Editing a minibinder against an Algoriphagus DUF3253 protein

The starting design is a 68-residue, three-helix minibinder that rests mainly its first two helices against a DUF3253 domain-containing protein from Algoriphagus. All structures and binding effects described here are predictions, not measurements, and may be mistaken.

Target, possibly one domain of the protein: MEVLRVAILDFCRRKKGKSFSPSEVIQQMFPEDWALFLDEIHSEMLLMHKEGQIHVTQNGKPLEPDENTQGSYKIVGRVKPK

Starting design: SRAERQLALFRSEVKRMIGKIERSRAIRLIRKMIELLKDNSEDEYAEEEMEILEELLEELEEAEKKSQ

This is the structural model for those sequences.
């Protein structure tokens, strides 16, 4: 979803390379009902990672492409154009 | 066209999300989405997406007034 993609990239800019969880993104957008949209923000994060737009770790390790496992996800930042 | 398809998907996805929640909270969510797109207006179709969100917001605000 395009607005969630924009939200994730906005967090990457504001965090300046510090990691954040996908839940932080949706919590800022939706402080009251954010838990209802965890599937949506996780799906967008995974899609952006598969497309090579962001670096994602799971339980402190780089996420494999197409990996869909339970665990703690962290977005580390945008993929730089190099 | 590809743009029309992408905007139709966007409208559909937003309607799905707001259908999960109370109308007063859906209004707040849509306002946040508009604010986010305004702050990031360089994104492709940001203006068209904001127009869709504004239409949905007006519909929800009208319904909210009738229910009060």
């Amino acid at each position: 979803m395009e607005v969630l993609r924009v939200a994730i990239l906005d967090f990457c800019r504001r965090k300046k390379g510090k990691s954040f969880s996908p839940s932080e993104v949706i919590q800022q957008m939706f402080p009251e009902d954010w838990a209802l949209f965890l599937d949506e923000i996780h799906s967008e994060m995974l899609l952006m990672h598969k497309e090579g737009q962001i670096h994602v770790t799971q339980n402190g390790k780089p996420l494999e492409p197409d990996e869909n496992t339970q665990g703690s996800y962290k977005i580390v930042g945008r993929v730089k154009p190099k | 066209s590809r743009a029309e398809r992408q905007l139709a998907l966007f409208r559909s996805e937003v309607k799905r999300m707001i259908g999960k929640i109370e109308r007063s909270r859906a209004i707040r969510l849509i306002r946040k989405m508009i604010e986010l797109l305004k702050d990031n207006s360089e994104d492709e179709y940001a203006e068209e997406e904001m127009e869709i969100l504004e239409e949905l917001l007006e519909e929800l605000e009208e319904a909210e007034k009738k229910s009060q």

The binder's first helix covers target Met1, Val3 and Phe37, while its second reaches target Met29 and Phe30. Beside this nonpolar patch, binder Lys20, Arg25 and Arg28 form salt bridges with target Glu40, Asp33 and Glu32, respectively. Every edit is in the binder, and each mutant is built from and compared with the best design so far.

The first mutant, p.Tyr45Phe, leaves predicted affinity about the same. It removes a hydroxyl from a loop residue that has no stable contact with the target in either form. Tyrosine stays.

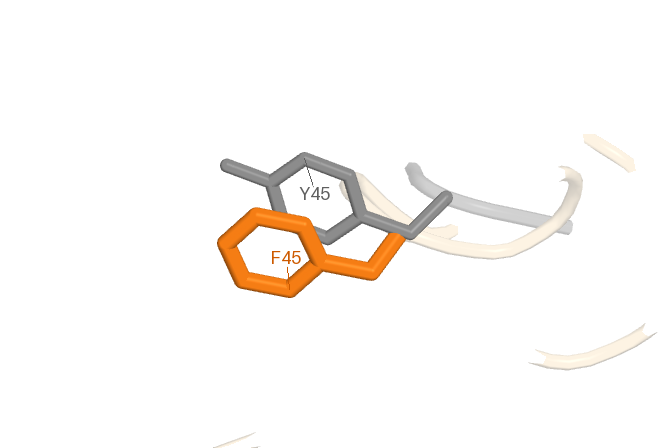
The p.Tyr45Phe site, with the old side chain gray and the new one orange; target residues, blue in the close-ups, are too distant to appear here. The close-ups each come from a single predicted structure, whose polar contacts are dashed; some don't hold up in repeat predictions, and the text doesn't count them.

With p.Gln6Tyr + p.Met17Val, both in the first helix, the binder is far less likely to bind, by the model. Gln6 had no lasting partner, whereas Met17 lay against target Met1 and Phe37. The mutant cannot be placed reliably, so its contacts are unknown. Short, beta-branched valine may fill the space poorly, but the tyrosine could also contribute. Both edits are dropped.

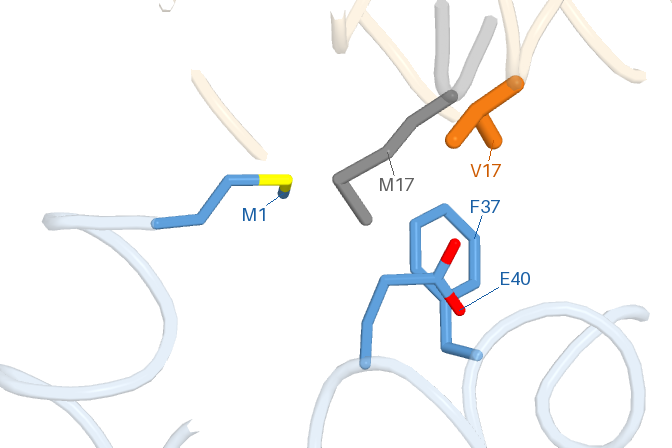
The p.Met17Val edit beside target Met1, Phe37 and Glu40.

The pair p.Met33Tyr + p.Asn40Trp is predicted to impair binding. In the second helix, Met33 touched target Met1 and Val3; tyrosine touches Val3 and Val6 and hydrogen-bonds to the Val3 backbone. In the following loop, tryptophan trades Asn40's hydrogen bond to target Arg13 for packing against target Leu9, Asp10 and Arg13. Binder Val14, Leu36 and Glu49 lose contacts, suggesting that the bulky rings disturb the fit elsewhere. Neither is kept.

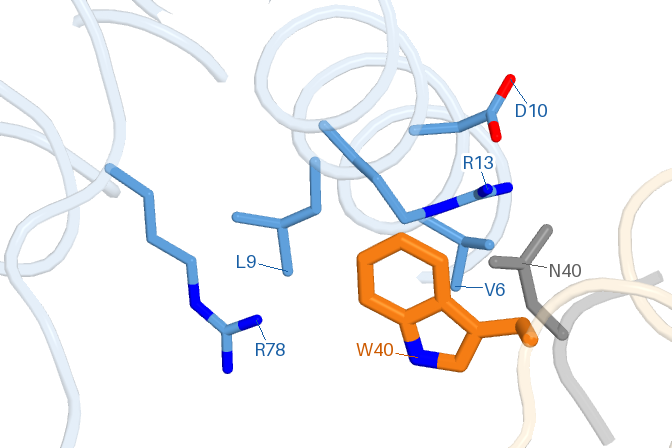
The p.Asn40Trp edit with target Val6, Leu9, Asp10 and Arg13.

Reversing a first-helix charge with p.Lys20Glu is expected to reduce affinity. The salt bridge to target Glu40 disappears, and the glutamate lies against target Leu36 instead. A negative charge probably suits this acidic edge poorly, and lysine is retained.

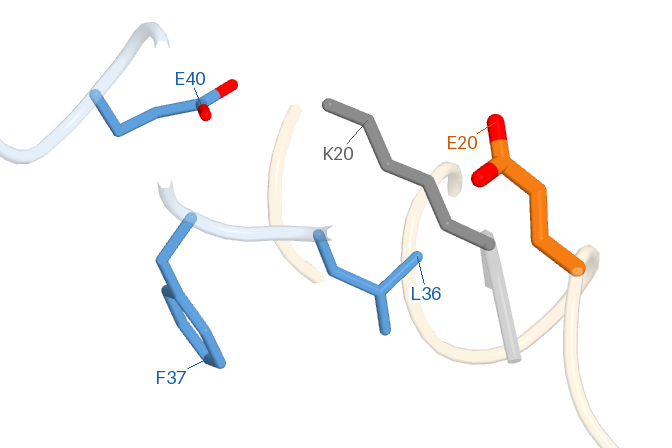
The p.Lys20Glu edit near target Leu36, Phe37 and Glu40.

With p.Met17Leu + p.Leu29Phe, predicted affinity increases greatly. Leu17 keeps methionine's contacts with target Met1 and Phe37 and adds Val3 and Phe30. On the second helix, Leu29 reached only target Phe30, while phenylalanine also meets target Val3 and Met29. Binder Glu13 gains hydrogen bonds to the backbone of target Glu2 and Val3. The two hydrophobic side chains seem to fill the nonpolar patch more completely, though their contributions cannot be separated. This becomes the best design so far.

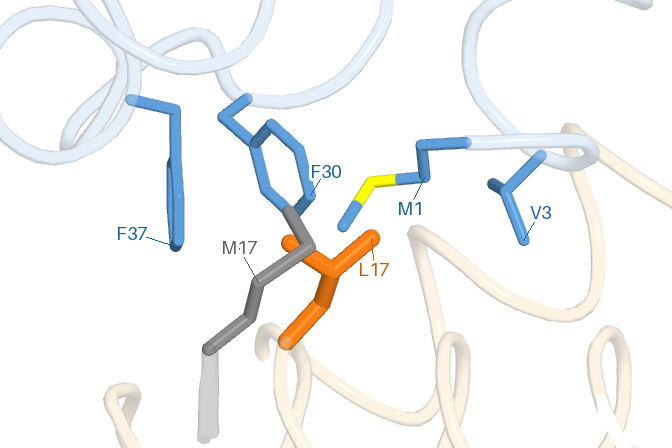
The p.Met17Leu edit among target Met1, Val3, Phe30 and Phe37.

Next, p.Arg28Gln + p.Glu49Val is predicted to impair binding severely. In the second helix, Arg28's salt bridge to target Glu32 is lost, and glutamine finds no steady partner. In the third, valine packs against target Glu2, where Glu49 had placed a like charge. Binder Glu13 also loses its backbone hydrogen bonds to the target. Any relief of repulsion is apparently outweighed, but either edit could be responsible, and both are discarded.

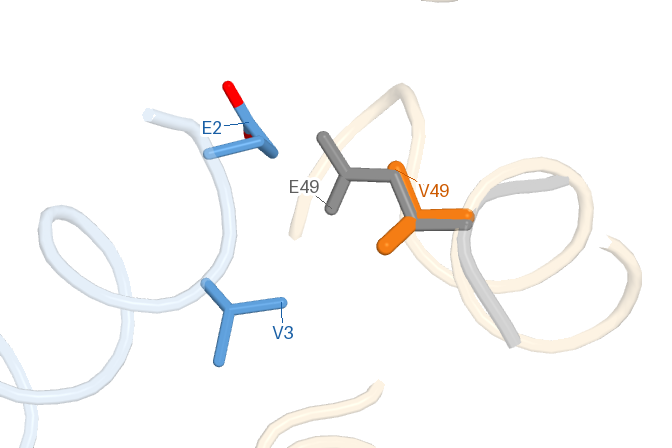
The p.Glu49Val edit near target Glu2 and Val3, with the old binder overlaid on the new pose.

The mutant p.Arg16Leu + p.Leu37Gly is less likely to bind, by the model. Arg16, in the first helix, paired with target Glu40, while leucine only grazes target Met1. Leu37, in the second, covered target Val6, a contact glycine cannot keep. The lost bridge, the lost packing or glycine's tendency to loosen helices could each matter. The edits are set aside.

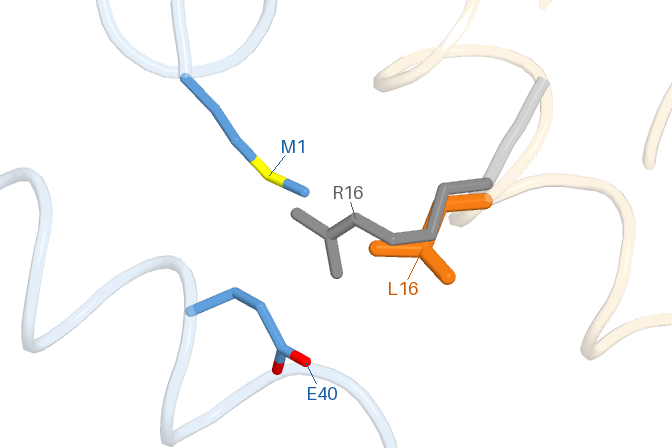
The p.Arg16Leu edit with target Met1 and Glu40.

For p.Phe29Met, predicted affinity decreases sharply. The ring spanned target Val3, Met29 and Phe30, whereas the new side chain meets target Phe30 and Phe37. The binder shifts, its Leu17 leaves target Val3, and its Glu13 loses hydrogen bonds to the target backbone. This lone edit suggests that a broad, rigid ring seats the binder in a way that a flexible hydrophobic chain does not. Phe29 stays.

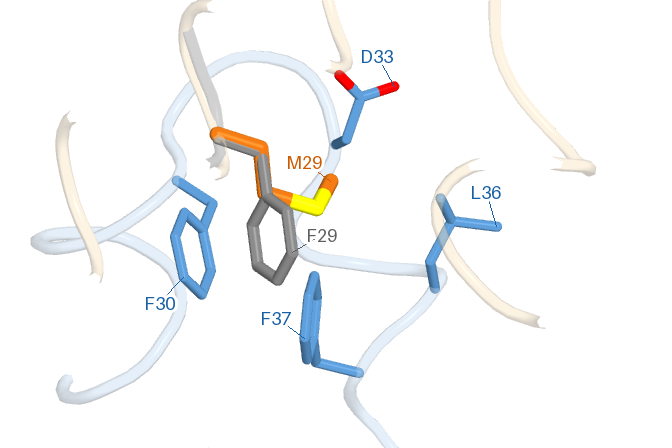
The p.Phe29Met edit with target Phe30, Asp33, Leu36 and Phe37, the old binder superimposed on the new pose.

Combining p.Glu13Lys + p.Glu42Asn makes little difference to predicted binding. Glu13, in the first helix, touched target Met1 and bonded to the backbone of Glu2 and Val3; lysine instead forms a salt bridge with Glu2. Binder loop position 42 has no stable contact before or after. One polar interaction may simply compensate for the others, and the pair is not adopted.

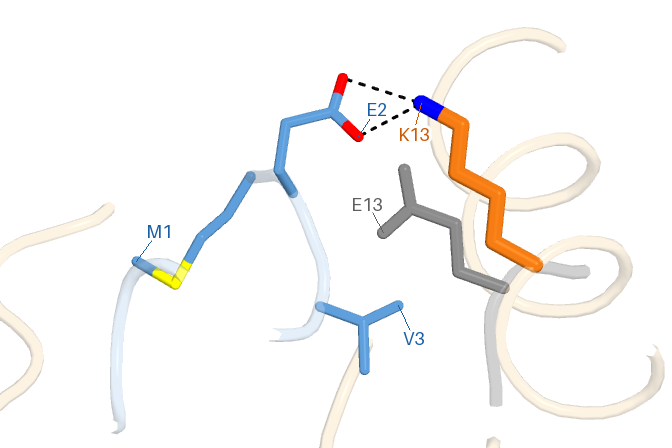
The p.Glu13Lys edit beside target Met1, Glu2 and Val3.

The second-helix edit p.Arg25His is expected to enhance affinity. Histidine still rests against target Glu32 and replaces the salt bridge to target Asp33 with a hydrogen bond. Elsewhere, binder Asp43 now touches target Met1, and binder Glu49 hydrogen-bonds to that residue's backbone. Binder Glu13 gives up contacts with target Met1 and Glu2 and packs against Val3. The compact ring may let the binder settle more favorably, since the local exchange alone does not explain the gain. This is now the best design so far.

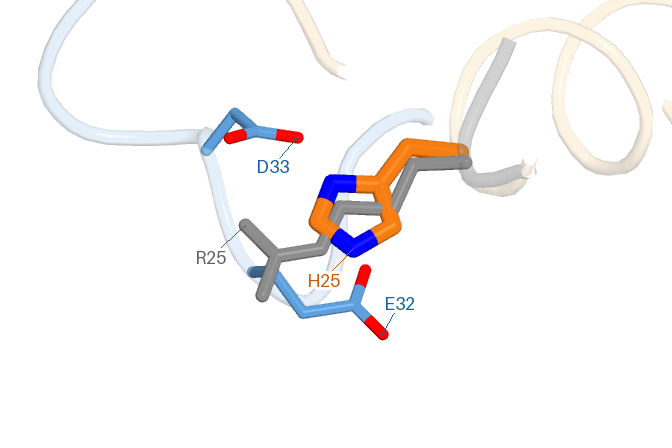
The p.Arg25His edit next to target Glu32 and Asp33.

Further along that helix, p.Lys32Tyr leaves expected affinity essentially unchanged. Tyrosine preserves the packing against target Gln28 and Met29 and adds a hydrogen bond to target Arg14. However, binder Met33 and Leu36 lose touch with target Met29, perhaps cancelling the benefit. Lysine remains.

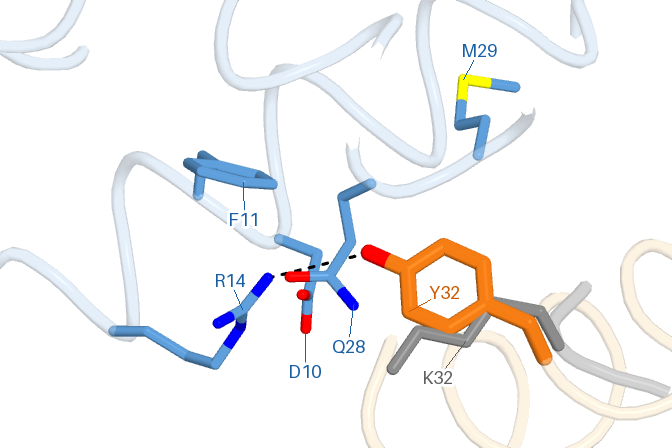
The p.Lys32Tyr edit with target Arg14, Gln28 and Met29.

With p.Gln6Asp + p.Glu13Ser, the binder is about as likely to bind, by the model. Position 6, previously unengaged, makes a backbone-to-backbone hydrogen bond with target Met1. Serine keeps Glu13's contact with target Val3, bonds to its backbone and touches target Glu2. Binder Lys32, Leu36 and Leu37 lose contacts, so gains on the first helix may be offset on the second. Neither edit is carried forward.

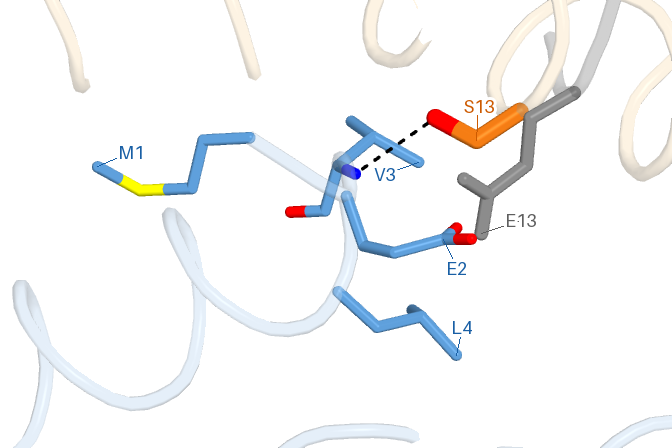
The p.Glu13Ser edit alongside target Met1, Glu2, Val3 and Leu4.

In the loop between those helices, p.Glu22Pro has no clear effect on predicted affinity. Glutamate had no persistent contact and proline only brushes target Asp33, so the position appears peripheral. Glutamate is kept.

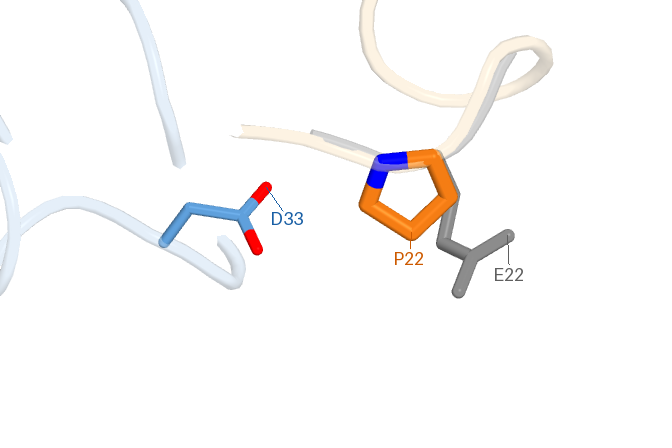
The p.Glu22Pro edit near target Asp33.

The single edit p.Glu49Met is predicted to impair binding. Glutamate's hydrogen bond to the backbone of target Met1 vanishes, and methionine scarcely reaches target Glu2. Binder Asp43 also leaves target Met1. Although binder Asn40 gains hydrogen bonds to target Asp10 and Arg13, they apparently do not make up for the lost hold on the target's N-terminus. Glu49 stays.

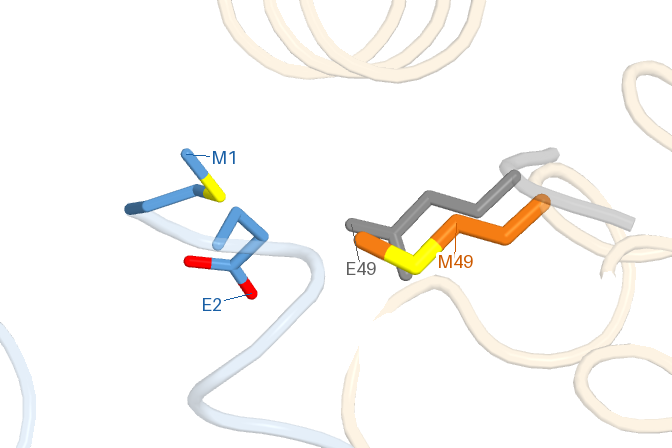
The p.Glu49Met edit beside target Met1 and Glu2.

After p.Leu36Ile, in the second helix, modelled affinity holds roughly steady. Isoleucine retains leucine's contacts with target Asp10 and Met29 but not Ala7, while binder Glu42 gains a salt bridge to target Arg13. The trade seems even, and the edit is not kept.

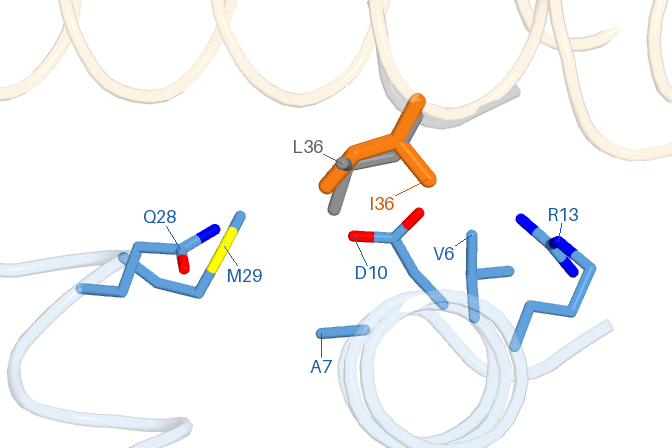
The p.Leu36Ile edit among target Ala7, Asp10, Arg13 and Met29.

The loop edit p.Ser41Asn is expected to leave affinity much as it was. Neither polar side chain holds a contact with the target, which probably explains the indifference. Serine remains.

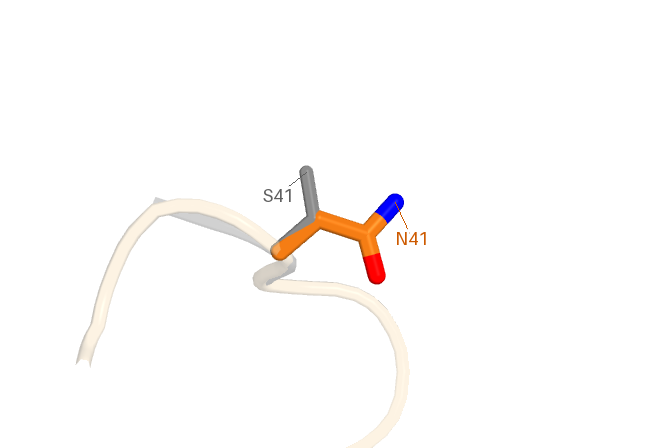
The p.Ser41Asn site, with no target residue near enough to draw.

The best design overall carries p.Met17Leu + p.Arg25His + p.Leu29Phe. It is far more likely to bind than the starting design, by the model, and its interface is predicted with confidence.

Final design: SRAERQLALFRSEVKRLIGKIERSHAIRFIRKMIELLKDNSEDEYAEEEMEILEELLEELEEAEKKSQ

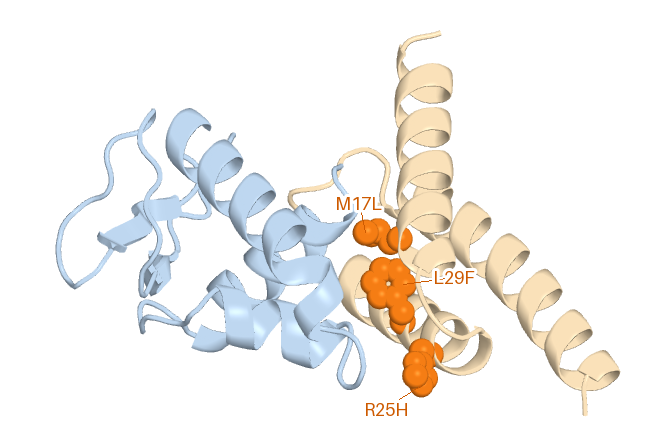
The final complex, with the target pale blue, the binder pale orange and the side chains changed from the start as orange spheres.

Against this target, the predictions favor a well-filled hydrophobic center: leucine at binder position 17 against target Val3 and Phe37, and phenylalanine at 29 across target Val3, Met29 and Phe30. Binder Phe10, Ile21, Met33, Leu36 and Leu37 extend that packing. Along the acidic edge, they favor positive side chains at binder positions 16 and 20 for target Glu40 and at 28 for target Glu32, though only position 20 was tested alone. Facing target Asp33, histidine is preferred to arginine at binder position 25, and glutamate at 49 supplies a hydrogen bond to the target's N-terminal backbone.

The predictions disfavor an acid at binder position 20, methionine at 29 and nonpolar replacements at 49. Paired edits also suggest caution with valine at 17, glycine at 37 and large rings at 33 and 40. Binder position 13 accepts varied polar side chains, while the edits tried at loop positions 22, 41 and 45 offer no predicted gain.